A methionine on one of the target's helices sits at the heart of this site, with a histidine, a phenylalanine and two prolines nearby and a run of acidic residues to one side. The target is a periplasmic protein from Sulfurimonas sp., and the binder is a 65-residue helical minibinder. Every structure and every verdict on binding here comes from computation, not experiment.

Target sequence: MKTLLLISLITLNILFAQNTAKTNPYLHGDHFPKGYFLIPHAMPHFMHIYMKEGGSLELEDLTEKQEAIIENSFDKTPPKVMKLAKEIQALESQVVFSVIEEGKSAEALDKILNNIASKRKEMTILKIGCLNIFKSTLTPKQFNTLKALAKAQAKH

Starting binder: SVEPFIRELEAALRVGSPELAPAVRAALRILRTIPEDDISAEGRYVVYQAQIAFRRDRRAQRARQ

Co-folded model of the target and the binder:
């Protein structure tokens, strides 16, 4: 019940936010938040595969305990990742303004740039933790099935 | 494609508890109106959470028998 209320509130904010990307007038391309990870293109999309293919149904002998562990990790990690990504986006806007409108040097921006790098690292650590949950929670047979599904999808 | 997600969420409207309906409809609206490549990470989170809520509901209903 509380989760359903939170989803409704998040949905309203998401639709509004998708239509109001005007804090950086020089923005070209949209890599939010995927491009903010240190390894944006190399990690397999296990959660997407797990959910998209009816992946829990493809994993033979998947138990309710295994499902709960995976679901609970998904309750915690994505909100943290999105918070970090929004913080990075705001810092990027400050850097762009400082460079373009104020003419700041790279040296003058060192602290903000280090902060961005640290937050990108933190996002990547959270993503790795999510992938660790799949390997530690699934049996070797189930995990091999998940890997095979992810490999098949990557060929497209 | 988004079709496997739509199929599960449509099933949730047919056979799920009525209190799921607002979250499931919000997820379906995202999937039906936003091209797959344009769906934000927050949009994907809404979809996955609706699917998880339905799966939790089915498990809870089996336990009550």
């Amino acid at each position: 019940m509380k989760t359903l209320l939170l989803i409704s509130l998040i949905t309203l904010n998401i639709l509004f936010a998708q239509n109001t990307a005007k804090t950086n007038p020089y923005l070209h391309g949209d890599h939010f938040p995927k491009g903010y990870f240190l390894i944006p293109h190399a990690m397999p999309h296990f959660m997407h595969i797990y959910m998209k293919e009816g992946g829990s149904l493809e994993l033979e002998d998947l138990t309710e305990k295994q499902e709960a562990i995976i679901e609970n990790s998904f309750d915690k990690t994505p909100p943290k990742v999105m918070k970090l990504a929004k913080e990075i986006q705001a810092l990027e806007s400050q850097v762009v303004f400082s460079v373009i409108e104020e003419g700041k040097s790279a040296e003058a921006l060192d602290k903000i740039l280090n902060n961005i790098a640290s937050k990108r690292k933190e996002m990547t650590i959270l993503k790795i933790g999510c992938l660790n949950i799949f390997k530690s929670t699934l049996t070797p047979k189930q995990f091999n099935t998940l890997k095979a599904l992810a490999k098949a999808q990557a060929k497209h | 494609s988004v079709e496997p997600f739509i199929r599960e969420l449509e099933a949730a409207l047919r056979v799920g508890s009525p209190e799921l309906a607002p979250a499931v409809r919000a997820a379906l609206r995202i999937l039906r109106t936003i091209p797959e490549d344009d769906i934000s990470a927050e949009g994907r989170y809404v979809v996955y959470q609706a699917q998880i809520a339905f799966r939790r509901d089915r498990r809870a209903q089996r336990a009550r028998q």

The starting binder docks mainly through helix 3. Its Tyr48, Gln51, Ile52 and Arg55 surround that methionine, target Met51, while its Arg56, Arg59 and Arg62 face the acidic run.

## Variant 1

Pro4Lys/Glu42Asp/Arg56Gln is predicted to bind far worse than the starting design, and it finds no reliable docking position. Beforehand, binder Glu42 forms a salt bridge with target Lys86, and binder Arg56 with target Glu71 and Asp75, while binder Pro4 only grazes target Lys52. A shorter acid and a neutral amide plausibly weaken these charge pairs, though no single change can be blamed.

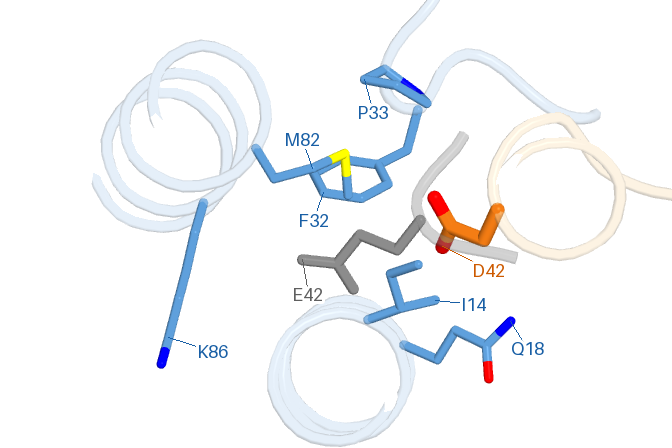
Glu42Asp near target Met82 and Lys86, with the old side chain gray, the new one orange and target residues blue. The close-ups each come from a single predicted structure, whose polar contacts are dashed; the text goes by what most predictions agree on, which may be fewer bonds.

## Variant 2

The predicted effect of Ser1Gln/Gln51Leu/Ile52Phe is strongly negative, leaving the binder's placement uncertain. Leucine cannot replace the hydrogen bond from binder Gln51 to the backbone of target Met51. Phenylalanine may also crowd the space that binder Ile52 fills between target Met51, Glu71 and Phe74. Binder Ser1 has no lasting contact to lose.

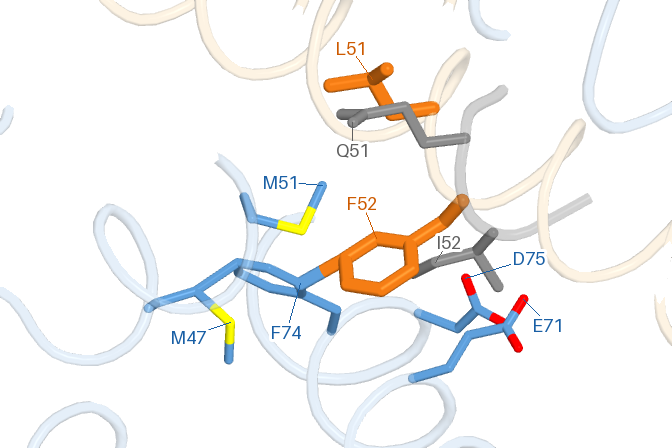
Ile52Phe and Gln51Leu beside target Met51, Glu71 and Phe74.

## Variant 3

Arg25Asp, in helix 2, is far less likely to bind, by the model, and yields no trustworthy complex. Binder Arg25 has no stable contact with the target, so the contacts do not explain this.

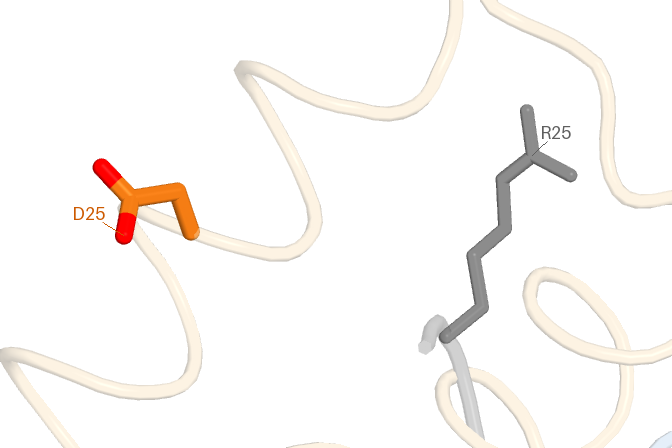
Arg25Asp laid onto the earlier pose, with no target residue close enough to draw.

## Variant 4

Val46Glu/Tyr48Met is predicted to bind better and becomes the best design so far. In helix 3, binder Met48 keeps the tyrosine's packing against target Met47, Met51 and Phe74 but gives up its contacts with target His48. Binder Glu46 sheds the valine's faint contacts near the target's N-terminus, and binder Gln49 loses its hydrogen bond to target Asp75. A flexible, nonpolar side chain may suit the greasy patch, but the two changes cannot be separated.

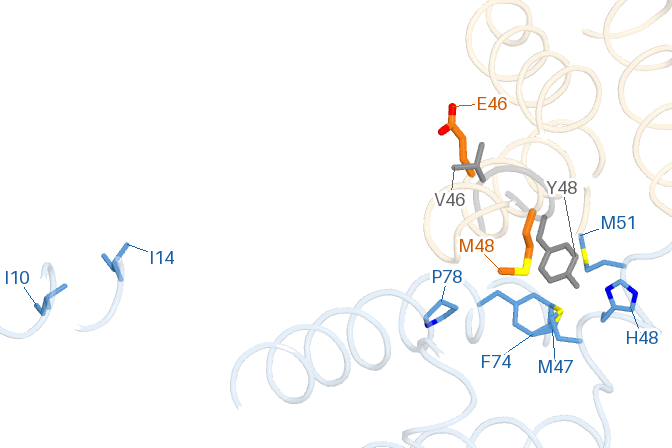
Tyr48Met and Val46Glu with target Ile14, Met47, His48, Met51 and Phe74.

## Variant 5

Tyr45His/Met48Thr is expected to hurt. Binder His45 still lies against target Pro78 and Pro79 but no longer reaches Met82. Binder Thr48 keeps target Met51 and loses Met47 and Phe74. Both replacements are smaller and more polar, probably a poorer match for this hydrophobic surface.

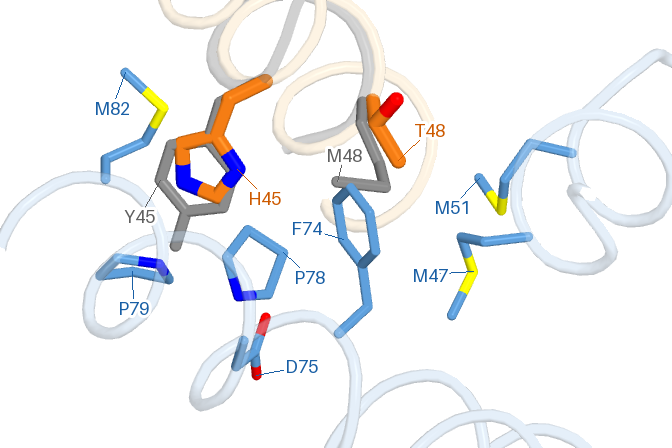
Tyr45His and Met48Thr facing target Met51, Phe74, Pro78, Pro79 and Met82.

## Variant 6

Arg55Lys/Arg56Glu is predicted to diminish binding sharply, with no dependable bound arrangement. In the best design so far, binder Arg55 hydrogen-bonds to the backbone of target Met51, and binder Arg56 engages target Glu71, Asn72 and Asp75. A glutamate facing those two acids would probably be repelled, and the lysine may add to the loss.

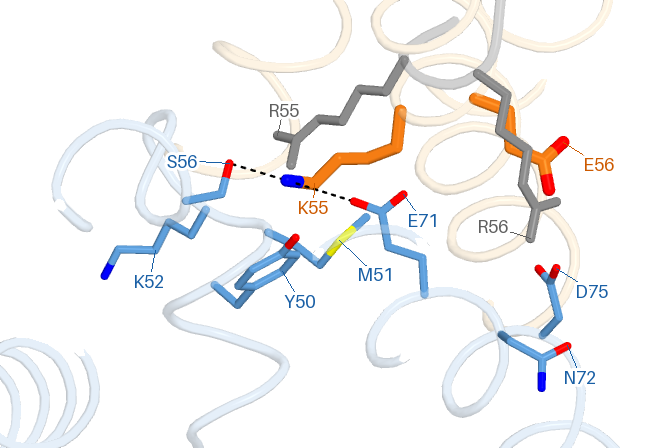
Arg55Lys and Arg56Glu near target Met51, Glu71, Asn72 and Asp75.

## Variant 7

On its own, Arg55Ser is expected to hurt badly. Binder Ser55 finds a hydrogen bond to target Glu71, but the arginine's packing and backbone hydrogen bond at target Met51 are gone. Serine seems too short to do that job.

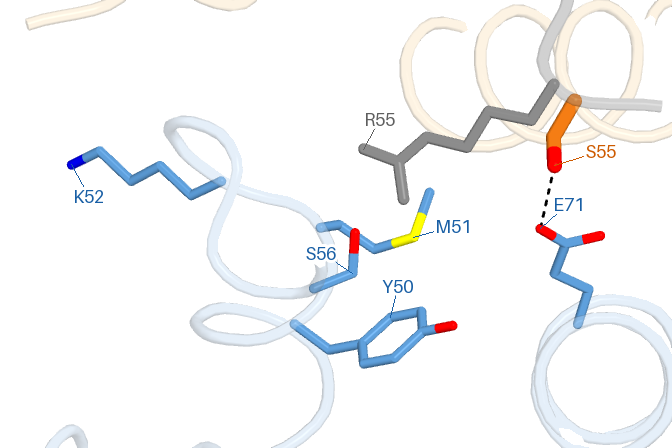
Arg55Ser with target Met51, Ser56 and Glu71.

## Variant 8

Tyr45Asn is less likely to bind, by the model. The binder's tyrosine covers target Pro78, Pro79 and Met82, whereas asparagine only brushes Pro78. Binder Arg56 also loses its salt bridge to target Glu71. Aromatic rings stack well on prolines, which may be why a small amide falls short.

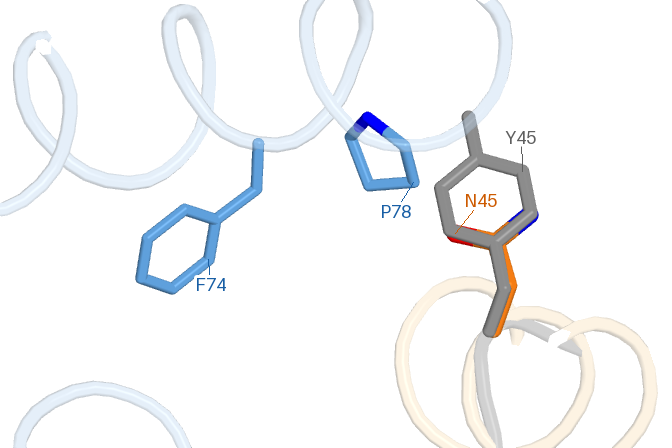
Tyr45Asn by target Phe74 and Pro78, with the old binder laid onto the new pose.

## Variant 9

Met48Val is predicted to boost binding and is carried forward. Binder Val48 only skims target Met51, where methionine packs against Met47, Met51 and Phe74. Binder Gln49 gains a hydrogen bond to the backbone of target Phe74, while binder Ile52 loses contact with that residue. With less packing overall, the contacts do not readily account for the gain.

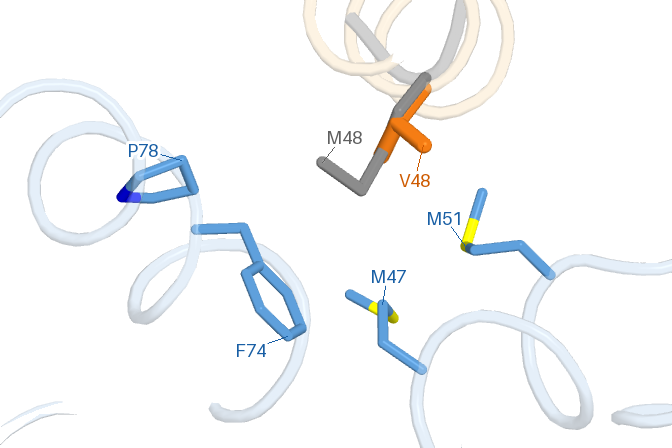
Met48Val opposite target Met47, Met51 and Phe74.

## Variant 10

For Arg59Tyr, late in helix 3, the predicted effect is strongly negative. Salt bridges to target Glu67 and Glu71 become hydrogen bonds from a neutral side chain. Binder Ile52, Arg55 and Arg56 also lose their links to target Met51, Ser56 and Glu71, respectively. The acidic run appears to need a positive charge here.

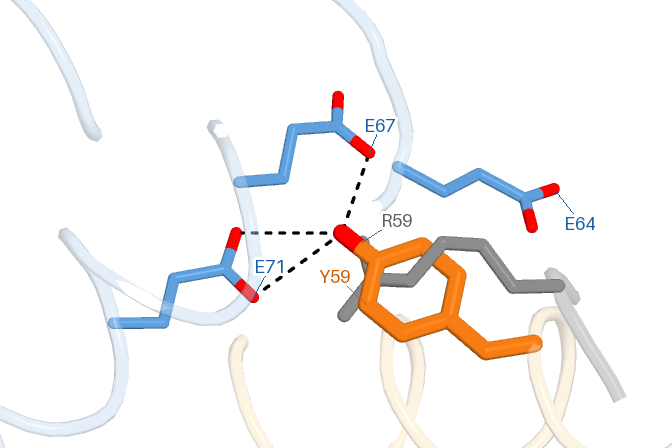
Arg59Tyr among target Glu64, Glu67 and Glu71.

## Variant 11

Glu36Leu, in the loop before helix 3, is predicted to bind worse. The glutamate's glancing contact with target His48 disappears, and binder Ile52 regains target Phe74. These small shifts leave the outcome unexplained.

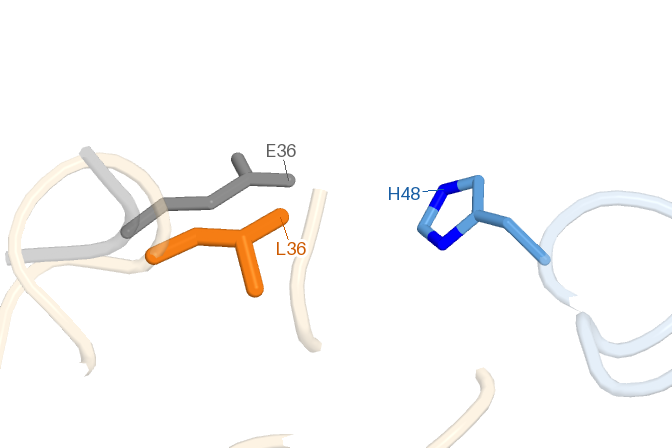
Glu36Leu near target His48.

## Variant 12

Pro35Gly/Arg44Trp/Val48Met is expected to help, and all three changes enter the best design so far. Binder Trp44 rests against target His48, where the arginine has no lasting contact, and binder Met48 meets target His48, Met51 and Phe74. Binder Tyr45 and Ile52 both gain packing on target Phe74, although binder Gln49 loses its hydrogen bond there. Loop position 35 stays off the interface. The new ring contact is a plausible contributor, but it is not tested alone.

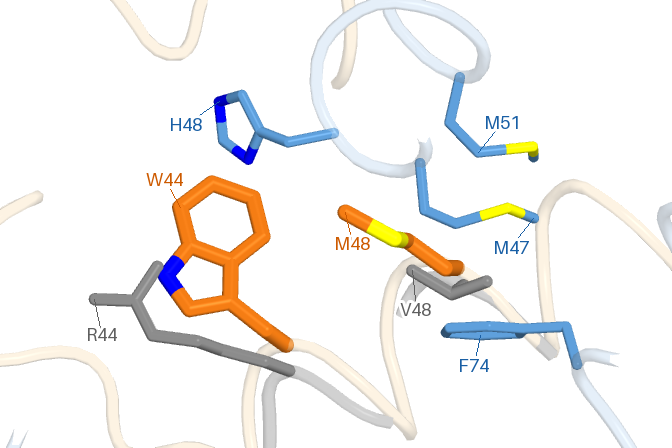
Val48Met and Arg44Trp against target Met47, His48, Met51 and Phe74.

## Variant 13

Met48Asn is predicted to diminish binding. Binder Asn48 still touches target Met51 and Phe74 but loses target His48. Burying an amide against nonpolar side chains likely carries a cost, since it must give up water without finding a new partner.

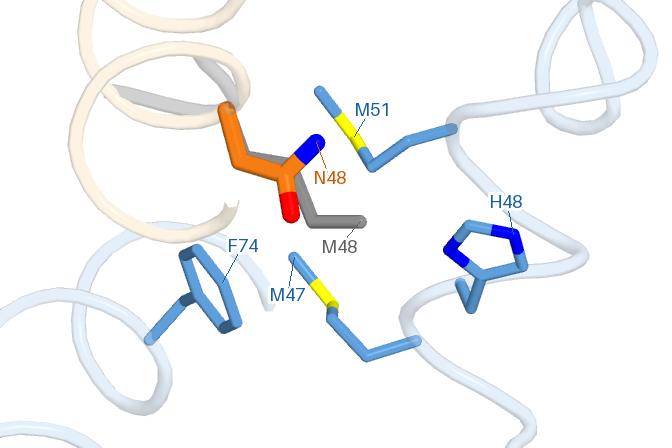
Met48Asn beside target His48, Met51 and Phe74.

## Variant 14

By the model, Trp44Leu/Ile52His is much less likely to bind, and no convincing complex emerges. One change removes the binder's ring from target His48. The other puts a polar ring where isoleucine fits between target Met51, Glu71 and Phe74. Either could be responsible.

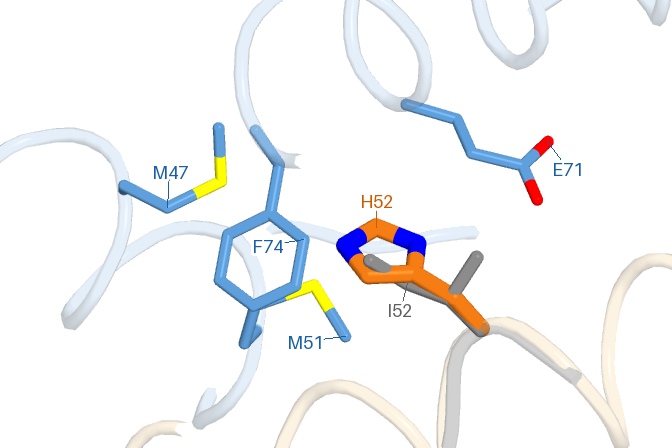
Ile52His with target Met47, Met51, Glu71 and Phe74.

## Variant 15

Gly35Pro/Ala41Gly/Met48Phe has a negative predicted effect. Without its methyl group, binder position 41 keeps only faint contact with target Phe32 and Met82, and glycine may also loosen the start of helix 3. Binder Phe48 adds target Met47 to the methionine's contacts, and binder Pro35 stays clear of the target. Each change's share of the loss is unknown.

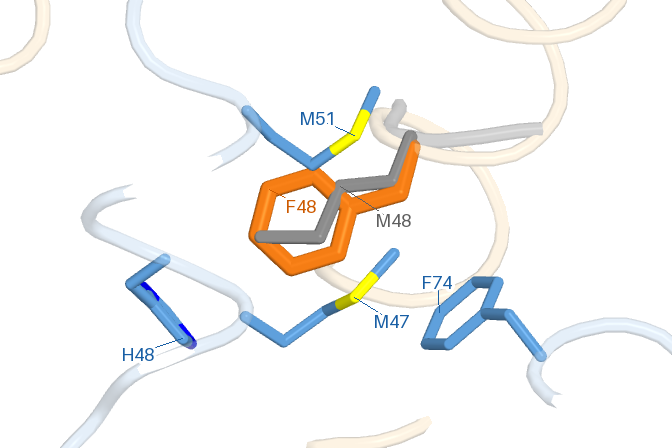
Met48Phe against target Met47, His48, Met51 and Phe74.

## Variant 16

Ser40Ala/Arg56Lys is predicted to bind much worse. Binder Lys56 keeps the salt bridge to target Asp75 but drops Glu71 and Asn72, and binder Tyr45 loses a hydrogen bond to the backbone of target Asp75. Loop position 40 has no stable contact either way. The likelier cause is that lysine cannot span several partners as arginine's forked tip does.

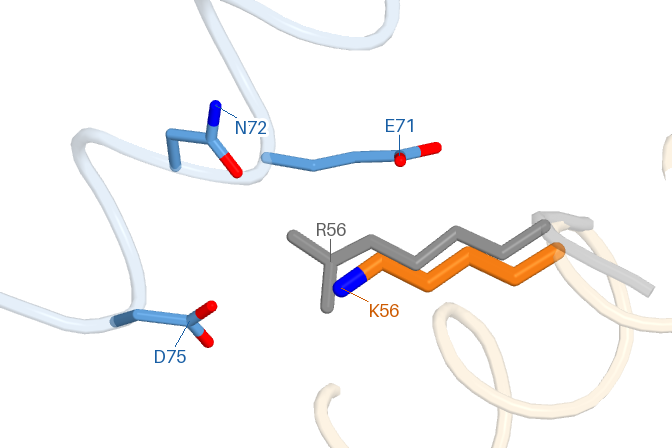
Arg56Lys facing target Glu71, Asn72 and Asp75.

## Variant 17

Arg55Met is expected to hurt greatly. Binder Met55 lies against target Met51 and Gly54 but cannot make the arginine's hydrogen bonds to target Ser56 and the Met51 backbone. The binder shifts, and its Arg7 loses a salt bridge to target Glu53. Length and packing alone seem insufficient here.

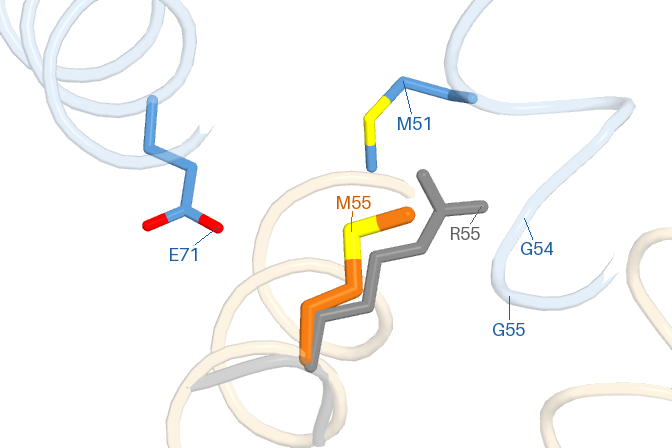
Arg55Met near target Met51 and Gly54, with the old binder laid onto the new pose.

## The resulting design

The best design overall is variant 12, which differs from the start by Pro35Gly/Arg44Trp/Val46Glu/Tyr48Met. It is predicted to bind far better than the starting design, and its interface is modelled with confidence.

Final binder: SVEPFIRELEAALRVGSPELAPAVRAALRILRTIGEDDISAEGWYEVMQAQIAFRRDRRAQRARQ

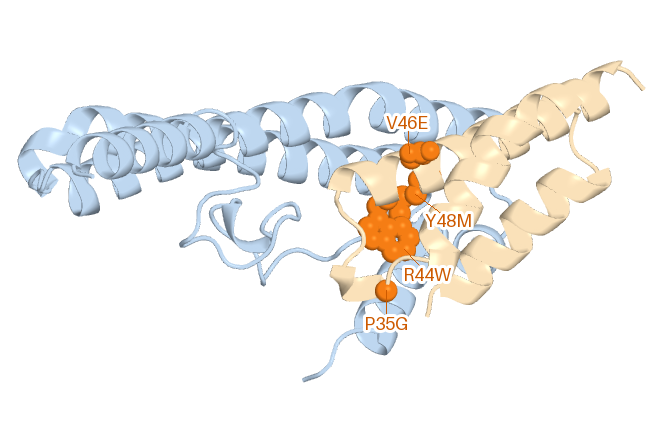
The whole final complex, with the target pale blue, the binder pale orange and side chains that differ from the start as orange spheres.

## What the target wants

The predictions favor a helix with a hydrophobic stretch followed by a set of arginines. Binder Arg55 hydrogen-bonds to target Ser56 and the Met51 backbone, while binder Arg56 and Arg59 between them pair with target Glu67, Glu71 and Asp75. Every variant that replaces one of these three is predicted to bind far worse, although position 56 is never changed alone.

On the hydrophobic stretch, the predictions favor binder Tyr45 over the target's prolines and a nonpolar side chain at binder position 48. Valine beats methionine there in the one direct comparison, while the final design has methionine alongside Trp44. Binder Ala41, Glu42, Trp44, Gln51 and Ile52 also look worth keeping, though that evidence comes from combined changes.

The predictions argue against small polar residues at binder positions 45 and 48 and against neutral or acidic replacements for the arginines. Positions with little or no target contact are not automatically free to change either, as binder Arg25 and Glu36 show.